Refining a minibinder against a DUF2237 protein

The target, a DUF2237 domain-containing protein from Acinetobacter: MSIHPDPNINRLNVLGEPLSSCCFDPITGYFRNGFCHTATTDLGQHTVCAQMTSEFLNYSQKVGNDLITPFPEAGFPGLKPGDFWCICVTRWVDAYQDGYAPPIKIQACHQAALSYVPLDVLMDYAV

The starting binder, 65 residues long: QVYSKALLKLLYKKFKKFLKSLKKKGIKVSKKNATQAFLEWLVKNYDELITAGMVEAVTEFVKKQ

Structure prediction before any mutation:
């Protein structure tokens, strides 16, 4: 089955520009196409392209979002510091509020993230 | 990304255990849409694993339960 971006959801980043790729190795995204594309079926809103840090990975594991352990049955490779991944926007916001937000690739964060977090907050973490 | 039938069975069994635990605590859960309820639970517990392909597979799997 091909990747099917939702035609009712734009492909703009938080800056209003064409959405840049997040990462192809490991290949990320709700559609596993390397982009933080989203759709109405994307209940998790995987719209933030985050660069993993040790601090964020450990924090995420402690709060029940284990990004470290591989889950090969579901095609999840386990992430290491330095990897980029399209994460759930609410997980990024929770980390920000708790002081553990990782850096982000601002050009690869989907515009839909702005329904959850202001642009100026995201800009402070741009790499 | 391929979701095996065995993985979906395992996850669905865990979801049913979760529903039983709510019942034991006296919490009533509306079951308007079993597929939607399972997907919401999956997002809460396995959120970075959820893909468009998984949503399609879960829909078909639940129809057969």
């Amino acid at each position: 089955m091909s990747i099917h971006p939702d035609p009712n959801i734009n492909r703009l980043n938080v800056l209003g520009e064409p959405l840049s790729s997040c990462c192809f190795d490991p290949i990320t995204g709700y559609f596993r196409n390397g982009f933080c594309h989203t759709a109405t079926t994307d209940l998790g809103q995987h719209t933030v392209c985050a660069q993993m840090t040790s601090e964020f990975l450990n924090y995420s594991q402690k709060v029940g979002n284990d990004l470290i352990t591989p889950f090969p049955e579901a095609g999840f490779p386990g992430l290491k510091p330095g990897d980029f991944w399209c994460i759930c926007v609410t997980r990024w916001v929770d980390a920000y509020q708790d002081g553990y937000a990782p850096p982000i690739k601002i050009q690869a964060c989907h515009q839909a993230a702005l329904s959850y977090v202001p642009l100026d907050v995201l800009m402070d973490y741009a790499v | 990304q391929v979701y095996s039938k065995a993985l979906l069975k395992l996850l669905y069994k865990k979801f049913k255990k979760f529903l039983k635990s709510l019942k034991k605590k006296g919490i009533k859960v509306s079951k308007k849409n079993a597929t939607q309820a399972f997907l919401e639970w999956l997002v809460k517990n396995y959120d970075e694993l959820i893909t468009a392909g998984m949503v399609e597979a879960v829909t078909e799997f639940v129809k057969k339960q």

The site was mostly loops. On the target it included the N-terminus, Y30 to R32, L43 to H46, G64 to L67 and a largely hydrophobic patch at F71, A74 and F76, along with C88 on a strand and R91 on a helix. The binder met it mainly through the loop between its second and third helices and the start of the third.

Every complex here was modeled, and every binding outcome is a prediction, not a measurement. Each step altered the incumbent, the best design up to that point.

The first step made the replacements E40->K and D47->N. Binder E40 grazed target L43, while D47 had a backbone hydrogen bond to target H46, rested on C88 and formed a salt bridge with R91. Predicted affinity stayed about level with the incumbent, which was retained. N47 kept everything but the salt bridge, suggesting that this charge pair was dispensable.

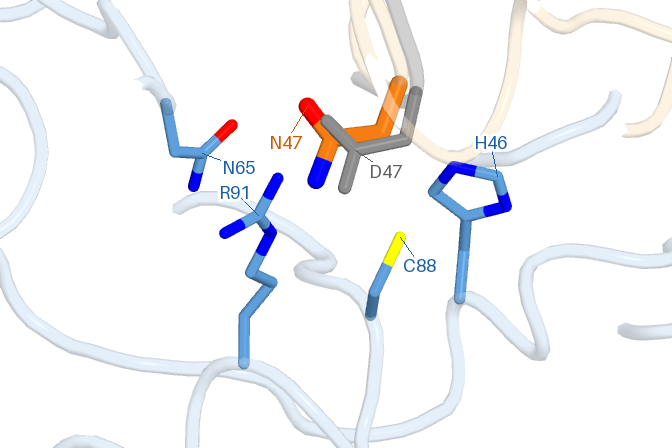
D47->N near target H46, N65, C88 and R91, with the old side chain gray, the new one orange and target residues blue. Here and below, any dashes link polar atoms that lie close in one sampled model; the text counts only contacts that most of the models share.

Next came D47->S and T51->S, the latter at a residue lying against target R32. The variant showed improved binding in the model and became the incumbent. S47 traded the salt bridge for a hydrogen bond to R91, and S51 still met R32. Binder E48 also reached target N65, and binder I50 reached H46. Smaller side chains may have let the loop settle, though neither can take the credit alone.

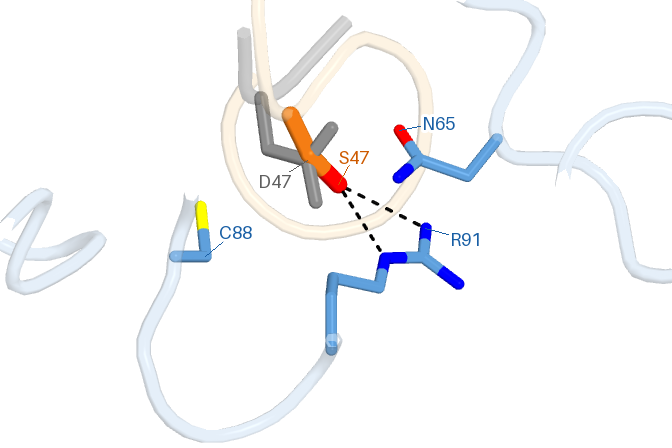
D47->S near target N65, C88 and R91.

Step three paired L39->K with S51->M. Binder L39 brushed target L43, and S51 sat on target R32. As a result of the pair, predicted affinity decreased. K39 found no stable partner, M51 stayed on R32, and the first helix rearranged its contacts around target F71 and A74. The longer methionine may have shifted the binder's seating.

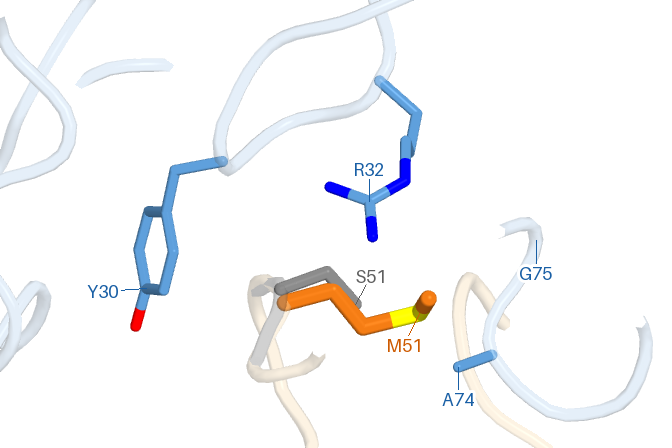
S51->M near target Y30, R32, A74 and G75.

Step four combined L39->R, at the same peripheral position, with L49->F. Binder L49 nestled among target F71, A74 and F76. Per the model, binding moved downward. F49 kept both aromatic neighbors and gained a backbone hydrogen bond to target R32, but lost A74, while binder I50 left H46. Leucine's shape perhaps suited this patch better, although R39 could have contributed.

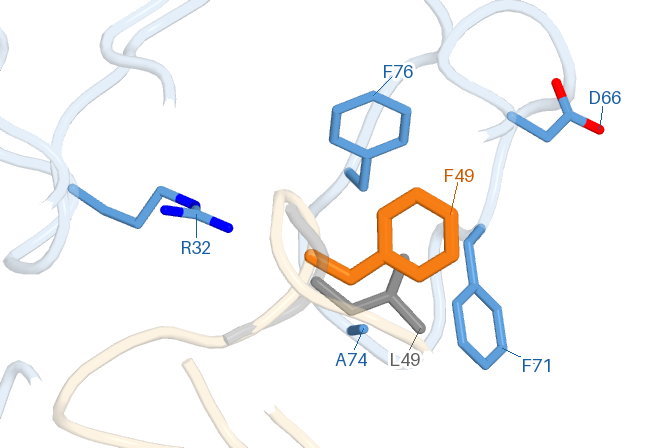
L49->F near target R32, F71, A74 and F76.

Step five tried S47->Y and A52->I. Binder S47 hydrogen-bonded to target H46 and R91. A52 touched target S2, Y30 and F31, and its backbone bonded to that of Y30. For this pair, predicted binding was far lower. The model could not place the binder reliably, leaving no contacts to interpret. Added bulk at two close-fitting positions is a plausible cause.

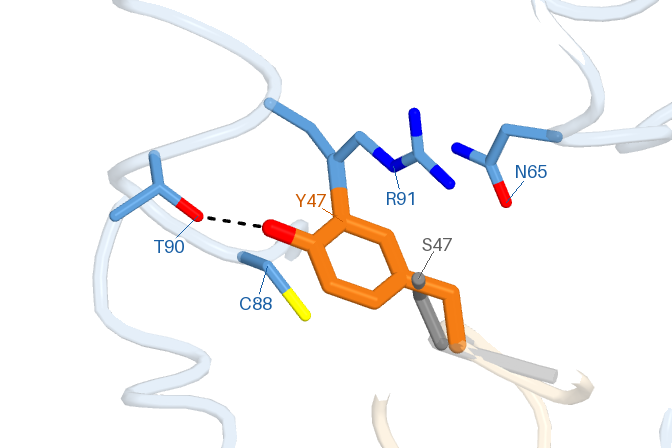
S47->Y near target N65, C88, T90 and R91.

Step six made E40->S, at the fringe beside target L43, and A52->Q, at the alanine against Y30 and F31. The binder was predicted to grip more loosely than the incumbent. Q52 preserved the backbone bond and both aromatic contacts but no longer touched target S2. Since S40 changed little, an awkward fit for the longer glutamine seems the likelier explanation.

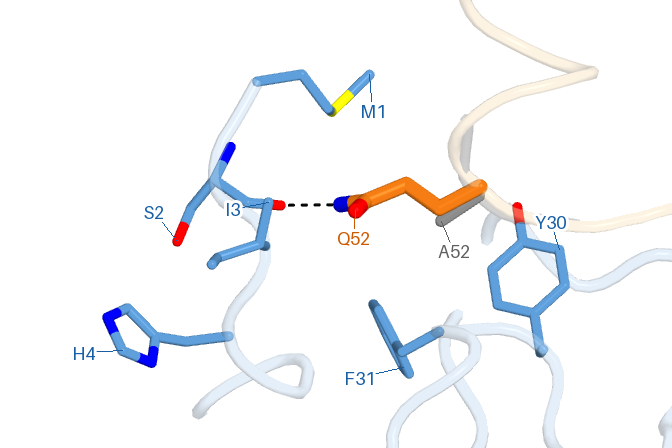
A52->Q near target S2, Y30 and F31.

Step seven joined V43->N with A52->Y. Binder V43 leaned on target L43, and A52 had its usual three neighbors. The variant's predicted affinity sank below the incumbent's. N43 added a hydrogen bond to the backbone of target G44, while Y52 held Y30 and F31 but lost S2. Every enlargement at 52 had now accompanied a decline, hinting at limited room.

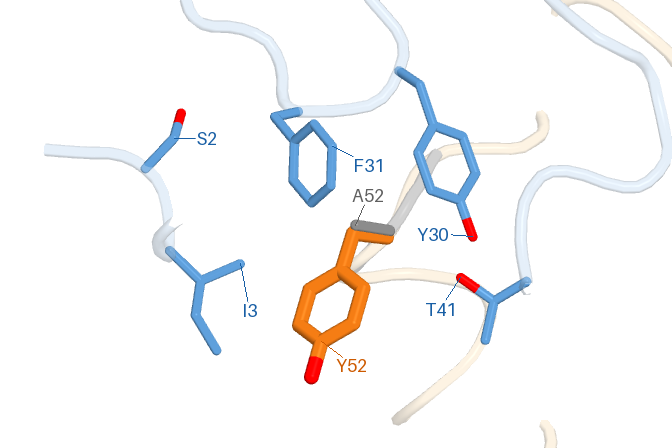
A52->Y near target S2, Y30 and F31.

Step eight introduced E48->Q and M54->F. Binder E48 hydrogen-bonded to target N65 and the C88 backbone, and lay against L67, F76 and I87. M54 had no consistent contact. The variant showed improved predicted binding and took over as incumbent. Q48 kept F76, now bonding to the backbone of target D66 and, through its own backbone, to R32. Binder S47 switched from R91 to N65. A neutral amide may be easier to bury here than a carboxylate, but F54, despite lacking a lasting contact, could also have helped.

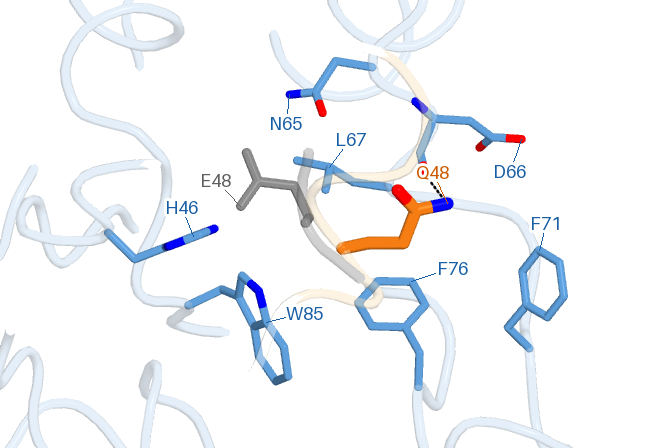
E48->Q near target N65, D66, L67 and F76.

Step nine tested V43->T and V55->G. Binder V43 touched target L43 and G44, and V55 covered target M1 and Y30. With these replacements, predicted affinity decreased sharply. T43 retained only L43, and G55 lost both partners. Glycine removes hydrophobic surface and tends to destabilize helices, making it the stronger suspect.

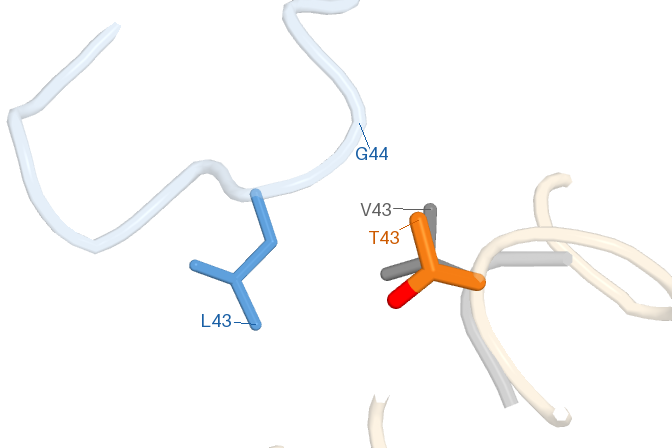
V43->T near target L43 and G44.

Step ten made I50->T and V55->Y. Binder I50 lay against target Y30 and H46, with V55 on M1 and Y30. Modeled binding moved steeply downward. T50 hydrogen-bonded to H46 but left Y30. Y55 kept its neighbors and reached target L43, while binder E56 came away from M1. The new contacts may not have repaid the cost of a polar group at 50 or a large ring at 55.

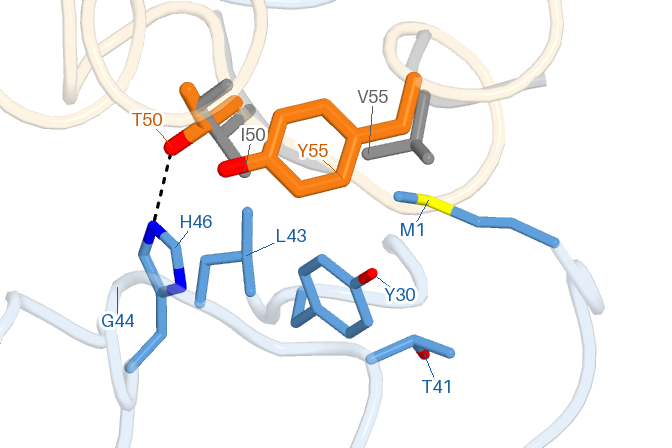
V55->Y and I50->T near target M1, Y30, L43 and H46.

Step eleven combined L39->P with E56->K. Binder L39 skimmed target L43, and E56 rested against target M1. For this variant, predicted binding was lower. P39 had no regular contact, and K56 only grazed target M1 and I3. Proline could have distorted the second helix, or lysine may have been less welcome near the target's positively charged N-terminus.

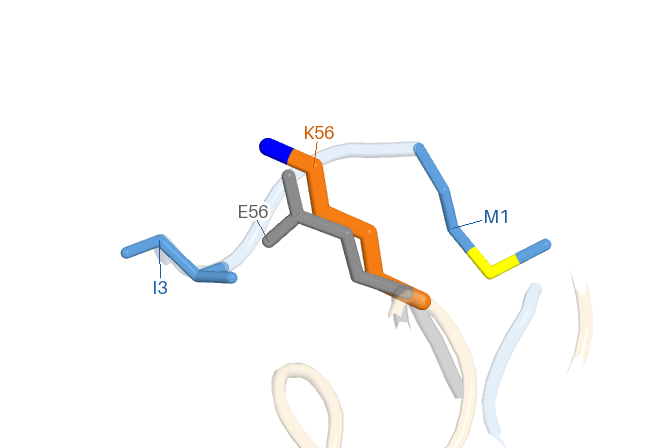
E56->K near target M1 and I3.

Step twelve was S47->P alone. The serine had a backbone hydrogen bond to target H46 and another bond to N65. The binder was expected to grip about as tightly as the incumbent, which stayed. P47 made neither bond and simply sat against N65. Packing and a stiffer loop may have offset the loss.

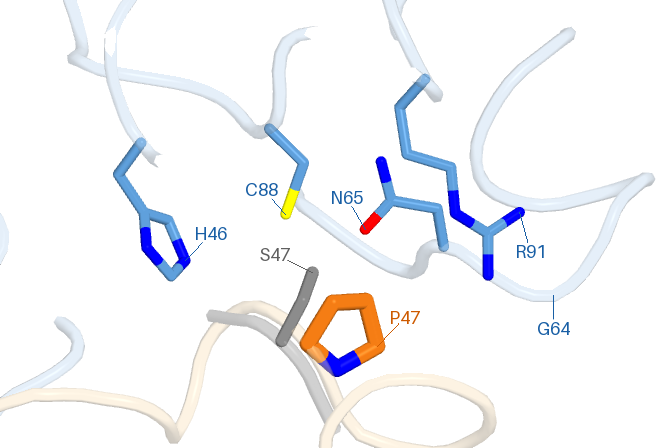
S47->P near target H46, G64, N65 and R91.

Step thirteen paired Y3->W with S47->Q. Binder Y3 touched target A74, and S47 again bonded to H46 and N65. Predicted affinity fell below the incumbent's. W3 had no dependable contact, whereas Q47 kept the H46 bond and spread across target N65, C88 and R91. Binder V55 moved from M1 and Y30 to L43, so the third helix may have been nudged out of place.

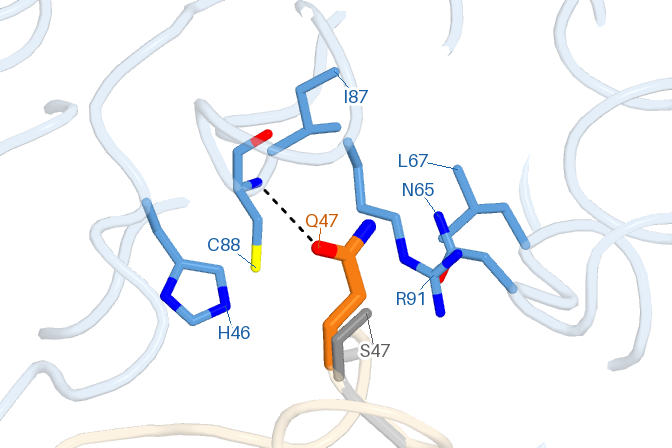
S47->Q near target H46, N65, C88 and R91.

Step fourteen made L7->N in the first helix, where the leucine lay across target F71 and E73. The variant showed reduced binding in the model. N7 hydrogen-bonded to E73 but gave up F71. An exposed polar bond was probably poor compensation for hydrophobic cover over that ring.

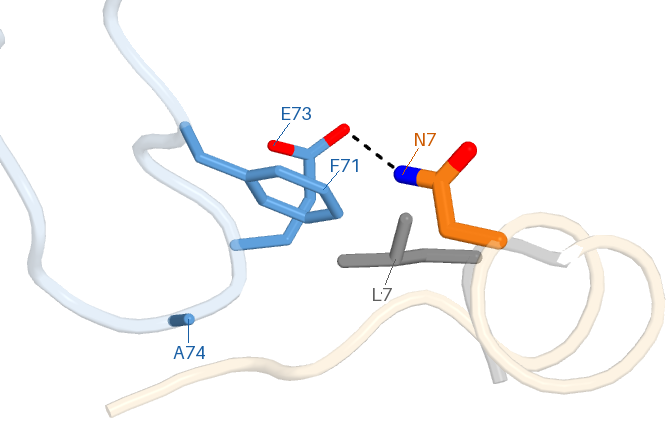
L7->N near target F71, E73 and A74.

Step fifteen was I50->M, at the binder residue resting on target Y30 and H46. As a result, predicted affinity increased, and the variant became the incumbent. M50 made only glancing contact with Y30, R32 and H46, so the contacts do not explain the gain. An unbranched, flexible side chain might have eased strain in the loop.

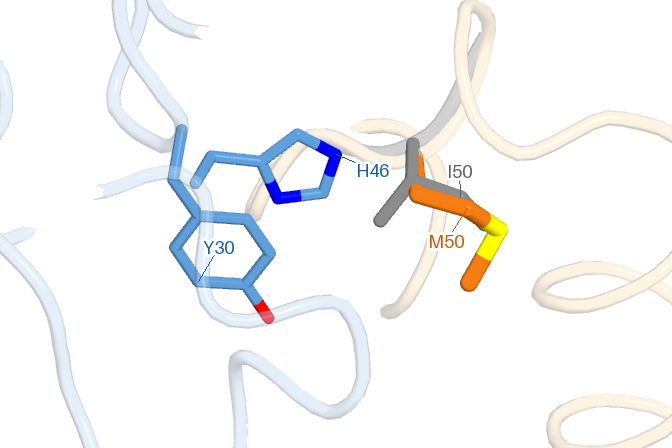
I50->M near target Y30 and H46.

Step sixteen tried V43->N by itself, replacing the valine against target L43. Per the model, binding moved neither up nor down to any clear degree, and the incumbent stood. N43 kept L43 and again bonded to the G44 backbone. Although the background had changed, this tolerance points toward A52->Y as the burden in step seven.

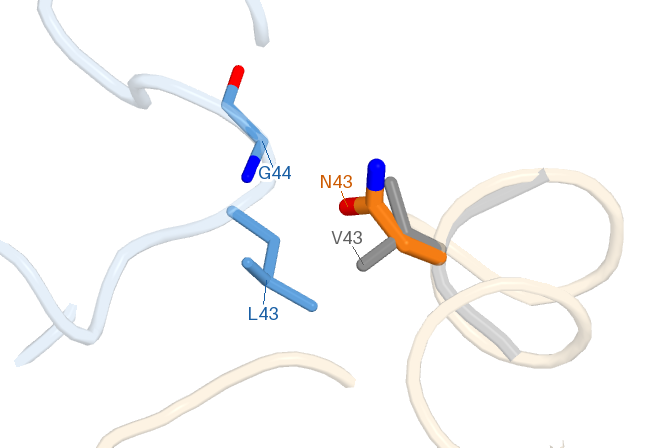
V43->N near target L43 and G44.

Step seventeen combined S4->N and T59->M. Binder S4 touched target E73, while T59 had no settled partner. Predicted binding was about steady, and neither replacement was kept. M59 reached target M1, but N4 only brushed E73, and binder Q1 and Y3 lost their contacts with target P72 and A74. These peripheral changes may have canceled out.

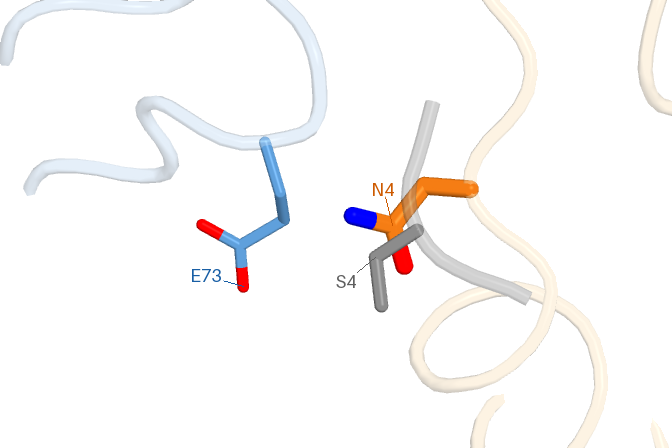
S4->N near target E73.

Step eighteen brought Y12->R together with S47->P. Binder Y12 made no lasting contact, and S47 bonded to target H46 and N65. The binder was predicted to grip more tightly, making this the new incumbent. P47 lay against N65, this time keeping the backbone bond to H46. R12 stayed clear of the target, but nearby binder L10 settled onto target F71 and E73. Proline alone had been neutral earlier, so the gain could reflect R12, the now-present M50, or the combination.

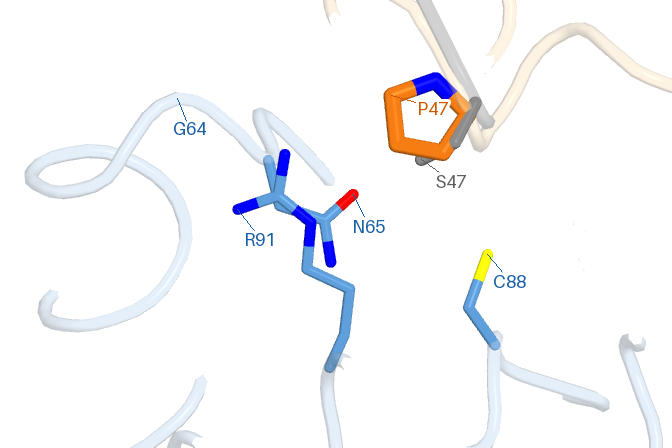
S47->P near target G64, N65, C88 and R91.

Step nineteen made L39->F and M50->P. Binder L39 lightly touched target L43, as M50 did Y30 and H46. The variant's predicted affinity sank far below the incumbent's. F39 sat more firmly on L43 and P50 remained in slight contact, but binder S51 lost target R32. A second proline may have forced the loop into an unsuitable shape.

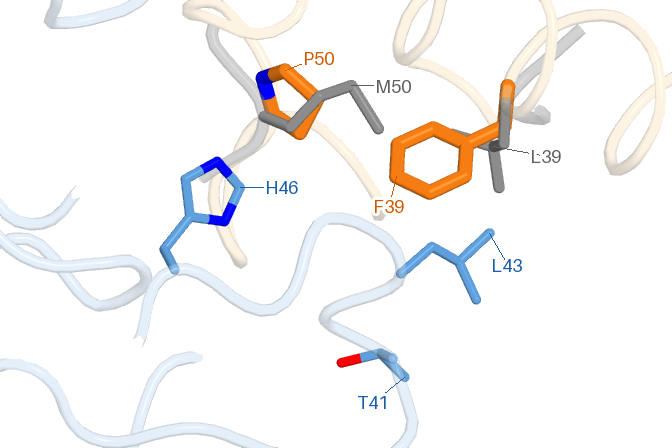
M50->P and L39->F near target T41, L43 and H46.

The best design was therefore the one from step eighteen, carrying Y12->R, D47->P, E48->Q, I50->M, T51->S and M54->F. Its interface was modeled with confidence, and its predicted binding was far better than the start's.

The final sequence: QVYSKALLKLLRKKFKKFLKSLKKKGIKVSKKNATQAFLEWLVKNYPQLMSAGFVEAVTEFVKKQ

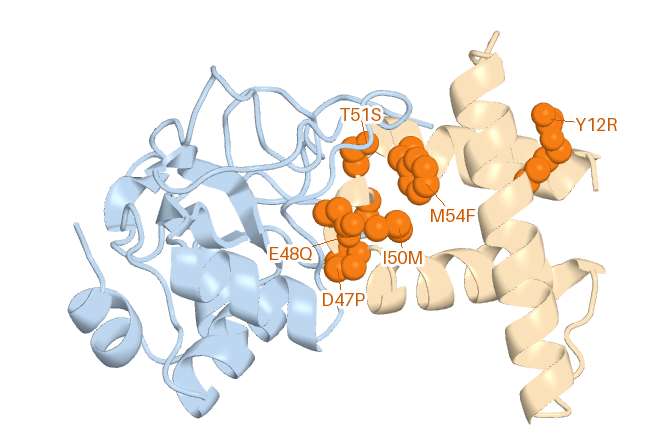
The final complex, with the target pale blue, the binder pale orange and side chains that differ from the start as orange spheres.

For this target, the predictions favored an interface carried by binder positions 47 to 55, anchored by backbone hydrogen bonds from 47 to target H46, 48 to R32 and 52 to Y30. They favored compact serine or proline at 47, with no need for a salt bridge to R91, and methionine over isoleucine at 50. The best design also had neutral glutamine at 48, small serine at 51 against R32 and phenylalanine at 54, which ended up against target A74, though none was tested alone.

The target's aromatic residues appeared to want modest hydrophobic partners: binder L49 on F71 and F76, leucine from the first helix over F71, A52 against Y30 and F31, and V55 on Y30. The predictions argued against swapping L7 for asparagine. Less certainly, since these came in pairs, they disfavored long or bulky side chains at 47, 51 and 52, phenylalanine at 49, threonine or proline at 50, glycine or tyrosine at 55, lysine at 56 and replacements at 39. Extra hydrogen bonds alone did not reliably improve predicted binding, and the fit of the loop seemed to matter more.